The binder covers a surface near the C-terminus of a minimal CRISPR polymerase domain-containing protein from Thermogemmatispora. There, a helix bearing both hydrophobic side chains and lysines leads into a short strand and a loop rich in aromatic and charged residues.

The target sequence, which may be one domain of the protein: MGVIEHRSGYQVERVYGIDGDKIGARLEALFIQNDLAEIRRFSQRVTEAMEEIKRLIKCNDGDIVFCSGDSILFLGNFEDEWCRWILQRFAELTGCTASMGVGESPQEAYLGLKLAKAVGGGALIYYRQWETCP

The starting design, a helical minibinder of 70 residues: HLTEEEKKEIYYQEFKGLAKQAIKNIKELKDPDEYREFSEALIQMSQLFAKQQPSEEAKELLEEVKKELQ

Backbone model:
Amino acid sequence: MGVIEHRSGYQVERVYGIDGDKIGARLEALFIQNDLAEIRRFSQRVTEAMEEIKRLIKCNDGDIVFCSGDSILFLGNFEDEWCRWILQRFAELTGCTASMGVGESPQEAYLGLKLAKAVGGGALIYYRQWETCP
Amino acid sequence: HLTEEEKKEIYYQEFKGLAKQAIKNIKELKDPDEYREFSEALIQMSQLFAKQQPSEEAKELLEEVKKELQ
């Protein structure tokens, strides 16, 4: 099983889940501080970050399955360096880290994402089943 | 050049390292809902790993995960 680099191939690629880390907790802290201006500003930064990340995904032939709040589930075939760049971009725009899980199925991507958050957030975890490793 | 056994060992060591770090972080969580959520996810991942890579070590790791988080 070699590497299949086929641009016209419409084979199932990888599944990616990205989610901001502790976004709700950050917003909660702002509510306790009673700082409406900062609540608005933080919410806007998260929205702008998500729009930028959606754009980057689409510009690189990604297929967005859903996007809600600070979460995106998308399909494609991206290099680890690009994925890490996406996480860095989210952090630059929001001040919060984000985590990403990658797999060959929605289940694997979801579990990878949860593991990324469990190890402290700000992580990219590729979860793959051994028998499918090229 | 890696044998199948060497590849299995590398994958096991990577997963084991991540699982142990996750256990440490989960034990520090103060929110009971987060604790339950991440514990369930790690247990599910460890079960999937043990199913995909059956070995005495994988079974022992799964049992350790359950014990540490239960």

All structures and effects on binding come from prediction, so they are plausible estimates and not measurements. Each candidate is made from the current lead and compared with it. Substitutions are always in the binder.

## Candidate 1: positions 24 and 38

This candidate has proline in place of Lys24 in the first helix and alanine in place of Phe38 in the second. The starting design has no reliable placement on the target, so neither original residue has partners that can be named.

The modelled interaction stays about the same, and neither substitution is kept. Proline usually strains a helix and alanine removes an aromatic ring, but a tie between two uncertain complexes says little about whether either is tolerated.

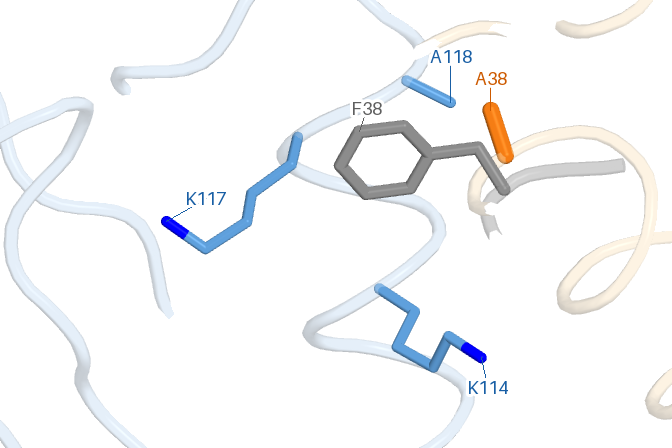
Alanine in place of Phe38, with the old side chain in gray, the new one in orange, and target Lys114, Lys117 and Ala118 in blue. Only one of the repeated predictions is pictured each time, with dashes for its possible hydrogen bonds; some don't hold up in repeat predictions, and the text doesn't count them.

## Candidate 2: positions 22 and 42

Valine in place of Ala22 and tyrosine in place of Leu42 add bulk to both helices, at positions whose contacts are undefined.

The pair is expected to reduce affinity and is dropped. The binder's position remains uncertain. Both new residues favor helices less than those they replace, which may contribute.

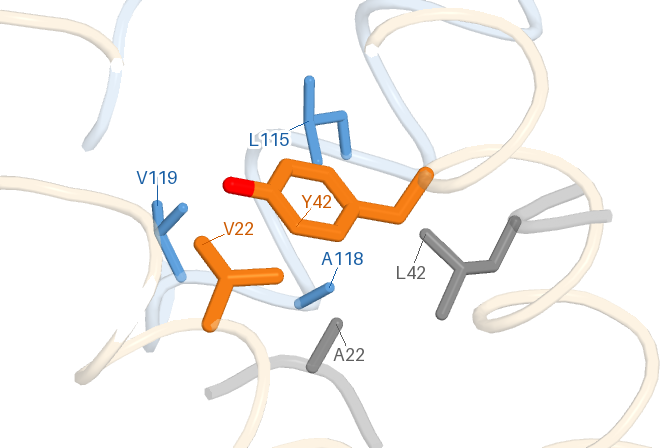
Valine in place of Ala22 and tyrosine in place of Leu42, with target Leu115, Ala118 and Val119.

## Candidate 3: positions 42 and 48

Two leucines of the second helix, neither with established partners, are exchanged: phenylalanine in place of Leu42 and asparagine in place of Leu48.

The modelled interaction gets weaker, so the starting design remains the current lead. There are no dependable contacts to explain this. Asparagine is polar and a poor helix former, but its effect cannot be separated from that of the phenylalanine.

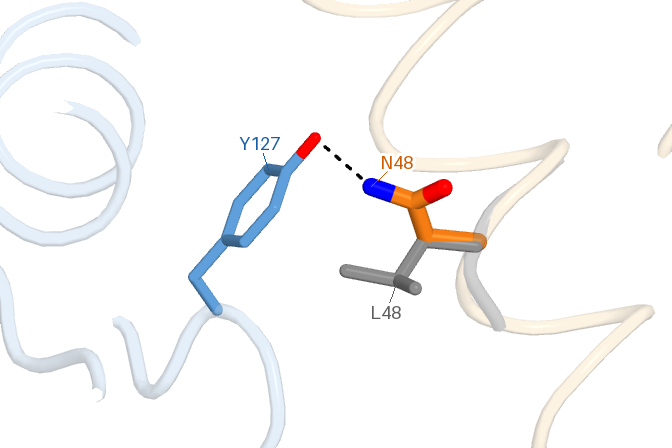
Asparagine in place of Leu48, with target Tyr127 and the old binder superimposed on the new pose.

## Candidate 4: positions 22 and 41

Here the binder carries phenylalanine in place of Ala22 and valine in place of Ala41. What the two alanines touch in the current lead is unresolved.

Predicted affinity falls, and both alanines stay. The candidate does not settle into a clear position either. One possibility is that at least one of these sites has little room for a larger side chain.

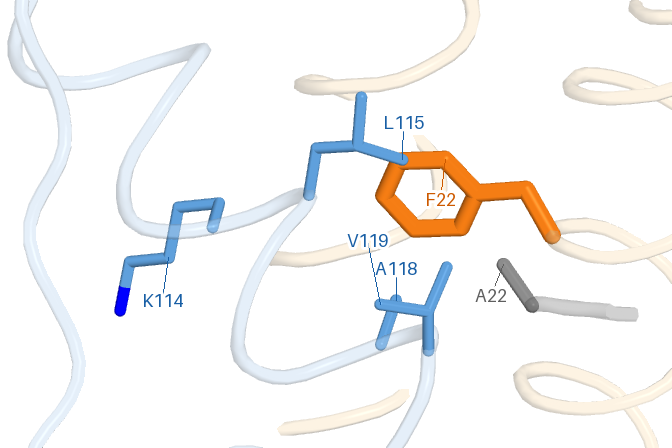
Phenylalanine in place of Ala22, with target Lys114, Leu115, Ala118 and Val119.

## Candidate 5: position 18

The only substitution is threonine in place of Leu18, a first-helix residue with no assignable contacts in the current lead.

Expected affinity is essentially unchanged, and leucine is retained. Threonine is smaller and more polar, but with neither design convincingly docked, there may be little interface for that difference to act on.

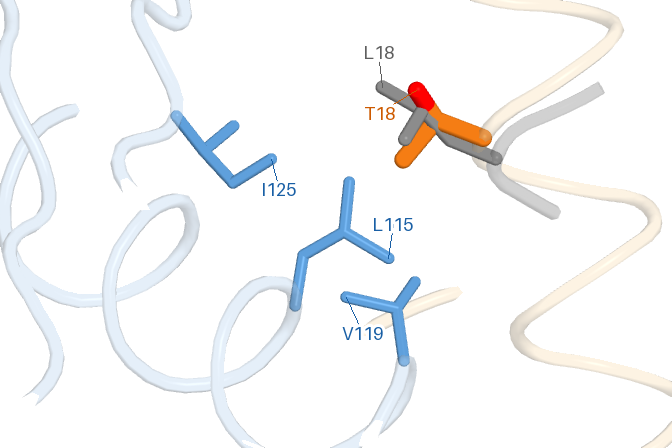
Threonine in place of Leu18, with target Leu115, Val119 and Ile125.

## Candidate 6: positions 18 and 37

Alanine in place of Leu18 trims a hydrophobic side chain, while glutamine in place of Glu37 removes a negative charge from the second helix. The partners of both old residues are uncertain.

Together they weaken the modelled interaction and are set aside. The loss of either hydrophobic surface or charge could be responsible, and the structure is too unreliable to decide between them.

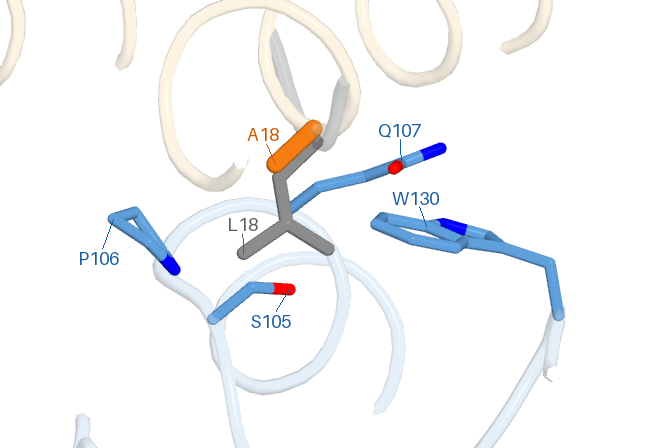
Alanine in place of Leu18, with target Ser105, Pro106, Gln107 and Trp130 and the old binder superimposed on the new pose.

## Candidate 7: position 42

Phenylalanine in place of Leu42 now appears alone, again without known contacts for the leucine.

It is expected to reduce affinity, and the current lead stands. No trustworthy binding geometry emerges. Every candidate so far with an aromatic ring at position 42 has fared worse, which suggests that leucine fits this part of the starting design better.

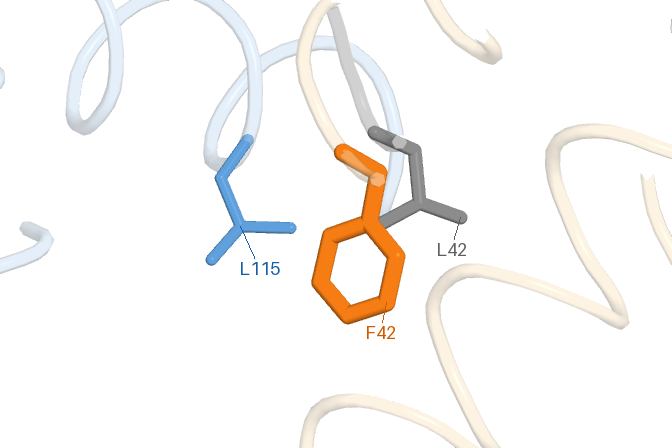
Phenylalanine in place of Leu42, with target Leu115.

## Candidate 8: positions 21 and 54

This candidate puts isoleucine in place of Gln21 in the first helix and lysine in place of Pro54 in the loop after the second. Neither old residue has defined partners.

The modelled interaction gets stronger, and this becomes the current lead. The binder now has a credible placement, with its Ile21 resting against target Val119 and its Lys54 just grazing target Glu131. A hydrophobic side chain plausibly suits the valine better than a polar amide does, though the change in the loop may also help.

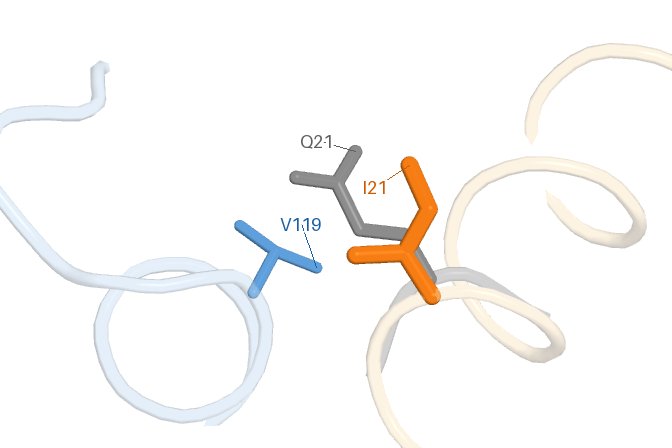
Isoleucine in place of Gln21, with target Val119.

## Candidate 9: positions 18 and 55

Threonine in place of Leu18 returns, together with threonine in place of Ser55. In the current lead, Leu18 nestles among target Leu115, Val119 and Ile125, while the loop residue Ser55 makes no lasting contact with the target.

Predicted affinity drops, and the candidate is discarded. The binder also loses its well-defined position. Threonine is probably too short and polar for this hydrophobic patch, a cost that candidate 5 could have hidden because there was no settled interface to lose. The loop substitution may share the blame.

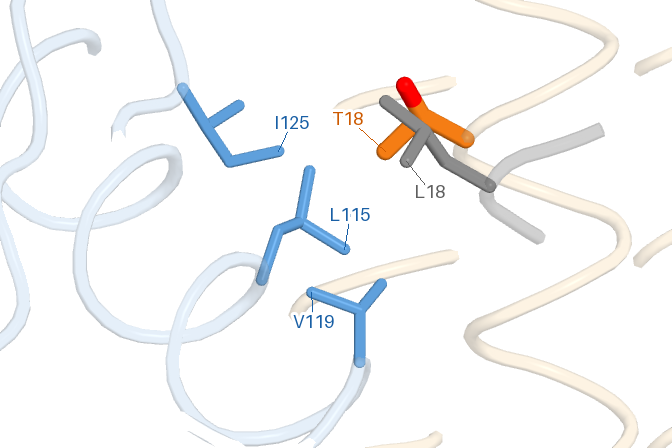
Threonine in place of Leu18, with target Leu115, Val119 and Ile125.

## Candidate 10: positions 12 and 38

Phenylalanine in place of Tyr12 removes a hydroxyl, and tyrosine in place of Phe38 adds one. Tyr12 has no consistent target partner, whereas Phe38 lies against target Lys117 and Ala118.

The pair is expected to enhance affinity, and both substitutions are carried forward. Binder Phe12 still has no regular contact, while Tyr38 lies against target Lys114 and Lys117. A ring with a polar tip may suit lysines, which have hydrocarbon stems and charged ends, although neither substitution is tested alone. The gain comes despite losses elsewhere: binder Leu18 leaves target Ile125, binder Gln52 leaves target Gln129, and binder Phe49 gives up a backbone hydrogen bond to target Tyr127.

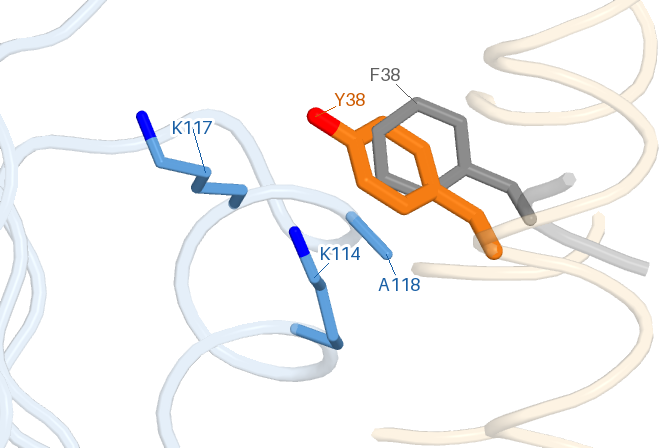
Tyrosine in place of Phe38, with target Lys114, Lys117 and Ala118.

## Candidate 11: positions 11 and 52

The substitutions are phenylalanine in place of Tyr11 in the first helix and glutamate in place of Gln52 in the second. Tyr11 hydrogen-bonds to the backbone of target Tyr126 and leans on target Tyr127, Arg128 and Trp130. Gln52 sits against target Trp130 and hydrogen-bonds to its backbone.

The modelled interaction becomes much weaker, and neither is kept. Phe11 retains only target Arg128, and Glu52 merely brushes target Tyr127 and Trp130. Binder Phe15 also loses target Leu115, though binder Leu18 regains target Ile125. Both substitutions remove a side-chain hydrogen-bond donor, so either could loosen the hold on the target's strand and loop.

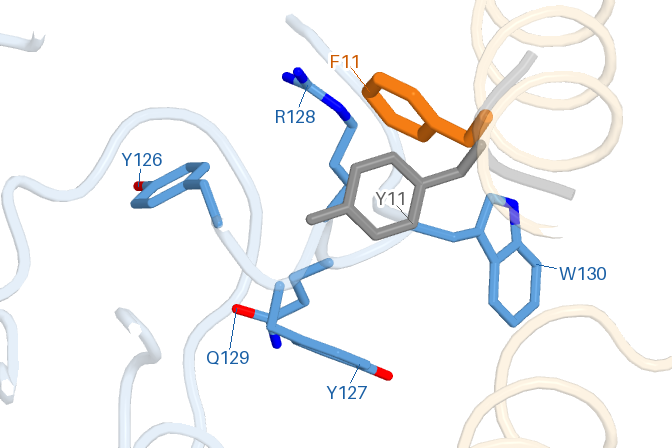
Phenylalanine in place of Tyr11, with target Tyr126 through Trp130.

## Candidate 12: position 44

Methionine in place of Gln44 alters a second-helix residue that touches target Leu111.

This single substitution is expected to enhance affinity and joins the current lead. Met44 touches the same leucine, so the likely explanation is a better chemical match. A flexible, nonpolar chain of similar length can cover the leucine without the cost of stripping water from an amide.

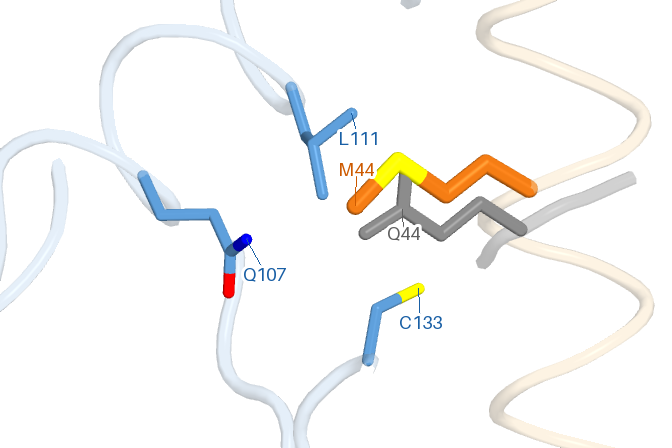
Methionine in place of Gln44, with target Gln107, Leu111 and Cys133.

## Candidate 13: positions 7 and 10

Early in the first helix, this candidate has glutamate in place of Lys7 and alanine in place of Ile10. Lys7 only skims target Trp130, and Ile10 has no persistent target contact.

The modelled interaction strengthens, making this the current lead. Glu7 sits more fully against target Trp130, while Ala10 remains uninvolved at the interface. The closer contact may help. Glutamate near a helix's N-terminus and alanine within it also tend to stabilize the helix, so both substitutions could contribute.

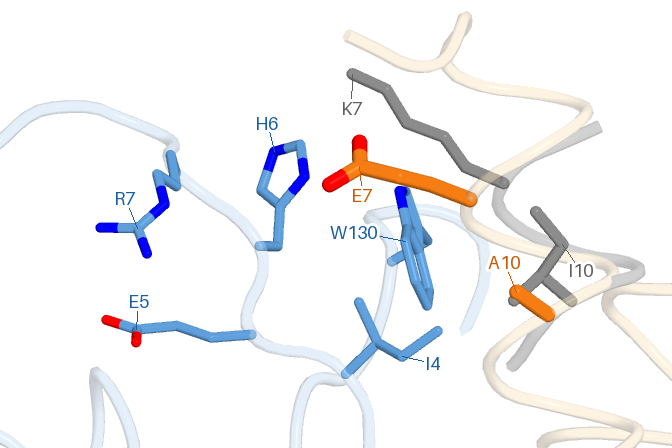
Glutamate in place of Lys7 and alanine in place of Ile10, with target Ile4, Glu5, His6, Arg7 and Trp130.

## Candidate 14: positions 11 and 25

Arginine in place of Tyr11 is paired with lysine in place of Asn25, further along the first helix. In the current lead, Tyr11 rests on target Arg128 and Trp130, and Asn25 hydrogen-bonds to the backbone of target Ala118 and Val119.

Predicted affinity rises, and both are adopted. Arg11 lies along target Tyr126, Arg128 and Trp130, and Lys25 meets target Val119 without the former hydrogen bonds. Binder Leu18 and Tyr38 pick up target Ile125 and Ala118, respectively, while binder Glu4 loses a hydrogen bond to target Trp130. Arginine's long chain and flat, polar end often pair well with aromatic rings, and broader packing may outweigh the lost bonds. The credit cannot be divided between the two substitutions.

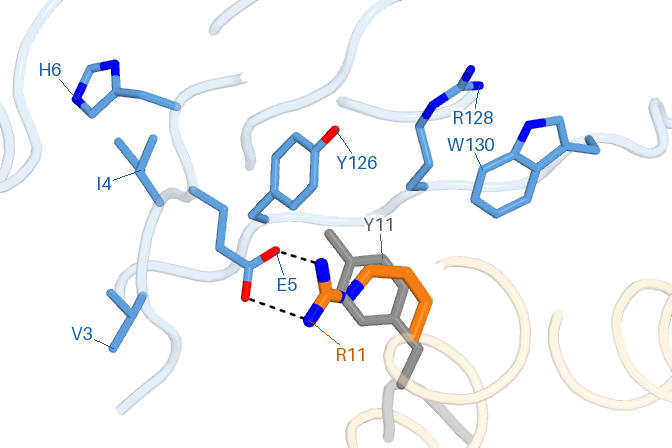
Arginine in place of Tyr11, with target Tyr126, Arg128, Trp130 and Val3 through His6.

## Candidate 15: positions 38 and 41

The second helix receives alanine in place of Tyr38 and valine in place of Ala41. Tyr38 spans target Lys114, Lys117 and Ala118, and Ala41 also touches that Lys114.

The combination is expected to reduce affinity sharply and is rejected. Ala38 reaches only target Ala118, while Val41 stays on target Lys114. Binder Ile26 and Glu37 lose their packing against target Ala118 and Lys114, respectively, and a new salt bridge from binder Glu7 to target Arg128 does not compensate. Removing the ring probably uncovers the lysine stems, though crowding by valine is also possible.

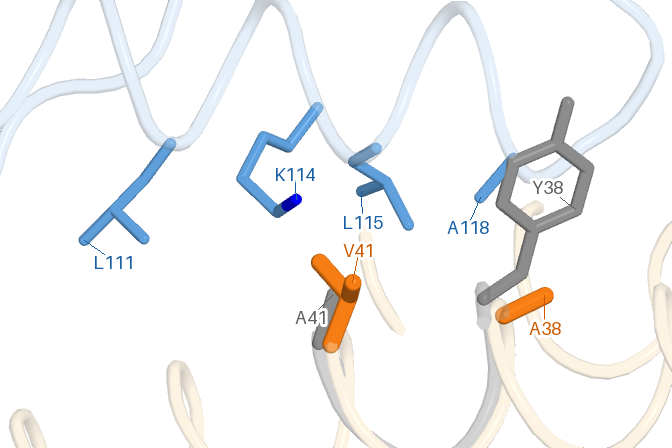
Alanine in place of Tyr38 and valine in place of Ala41, with target Leu111, Lys114, Leu115 and Ala118 and the old binder superimposed on the new pose.

## Candidate 16: positions 5 and 11

This candidate combines alanine in place of Glu5 with tyrosine in place of Arg11. Glu5 has no stable target partner, while Arg11 contacts target Tyr126, Arg128 and Trp130.

A much weaker modelled interaction results, and the current lead is retained. The contacts do not readily explain it. Tyr11 hydrogen-bonds to the backbone of target Tyr126 and Arg128 and touches target Tyr127, Arg128 and Trp130, while binder Glu4 trades packing on that tryptophan for a hydrogen bond. Arginine may suit this site better, or binder Glu5 may matter indirectly, perhaps by stabilizing the start of its helix.

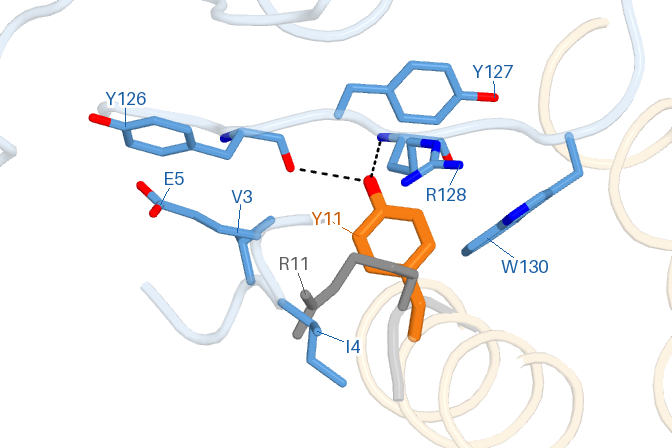
Tyrosine in place of Arg11, with target Tyr126, Tyr127, Arg128, Trp130 and Val3 through Glu5.

## Candidate 17: positions 7 and 38

Lysine in place of Glu7 accompanies alanine in place of Tyr38. Glu7 rests against target Trp130, and Tyr38 covers target Lys114, Lys117 and Ala118.

Expected affinity falls steeply, and neither substitution is kept. The binder can no longer be placed with confidence. Disturbing two separate parts of the interface may be enough to unseat it. As in candidate 15, loss of the ring at position 38 is a likely cause, but it is not isolated.

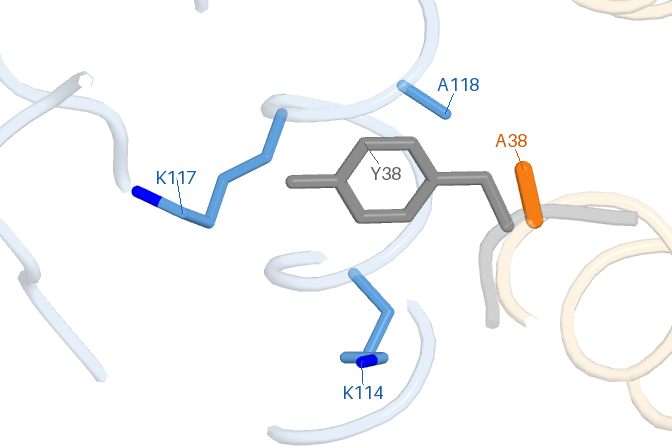
Alanine in place of Tyr38, with target Lys114, Lys117 and Ala118.

## The resulting design

Candidate 14 is the best overall, with a confidently modelled interface and a predicted interaction far stronger than that of the starting design. It carries Glu7, Ala10, Arg11, Phe12, Ile21, Lys25, Tyr38, Met44 and Lys54 as its substitutions.

Its sequence: HLTEEEEKEARFQEFKGLAKIAIKKIKELKDPDEYREYSEALIMMSQLFAKQQKSEEAKELLEEVKKELQ

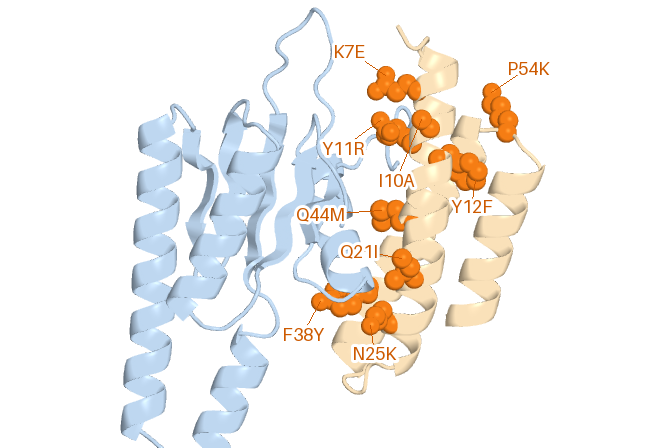
The whole final complex, with the target in pale blue, the binder in pale orange and the side chains that differ from the start as orange spheres.

## What this target wants from a binder

The predictions favor a hydrophobic center laid over the target's helix. Binder Phe15, Leu18 and Ile21 cover the patch formed by target Leu115, Val119 and Ile125, while binder Met44 and Met45 cover target Leu111. Methionine over glutamine at position 44 is the one gain traced to a single substitution. Alongside, the models favor an aromatic residue at binder position 38, probably tyrosine, against target Lys114 and Lys117, with binder Glu37 forming a salt bridge to that Lys114.

At the target's strand and loop, the favored design surrounds target Trp130 with long polar side chains: binder Glu4, Glu7, Lys8, Arg11 and Gln52, the last hydrogen-bonding to the tryptophan's backbone. Binder Leu48 and Phe49 add hydrophobic contact with the loop, and binder Lys51 pairs with target Glu131.

The predictions argue against shrinking binder Leu18 or Tyr38 in an established interface, enlarging Ala22 or Ala41, placing an aromatic ring at position 42, or removing the hydrogen-bond donors at positions 11 and 52. Most of these cautions rest on paired substitutions, and those for positions 22 and 42 come from uncertain complexes. Extra hydrogen bonds alone do not guarantee a stronger modelled interaction.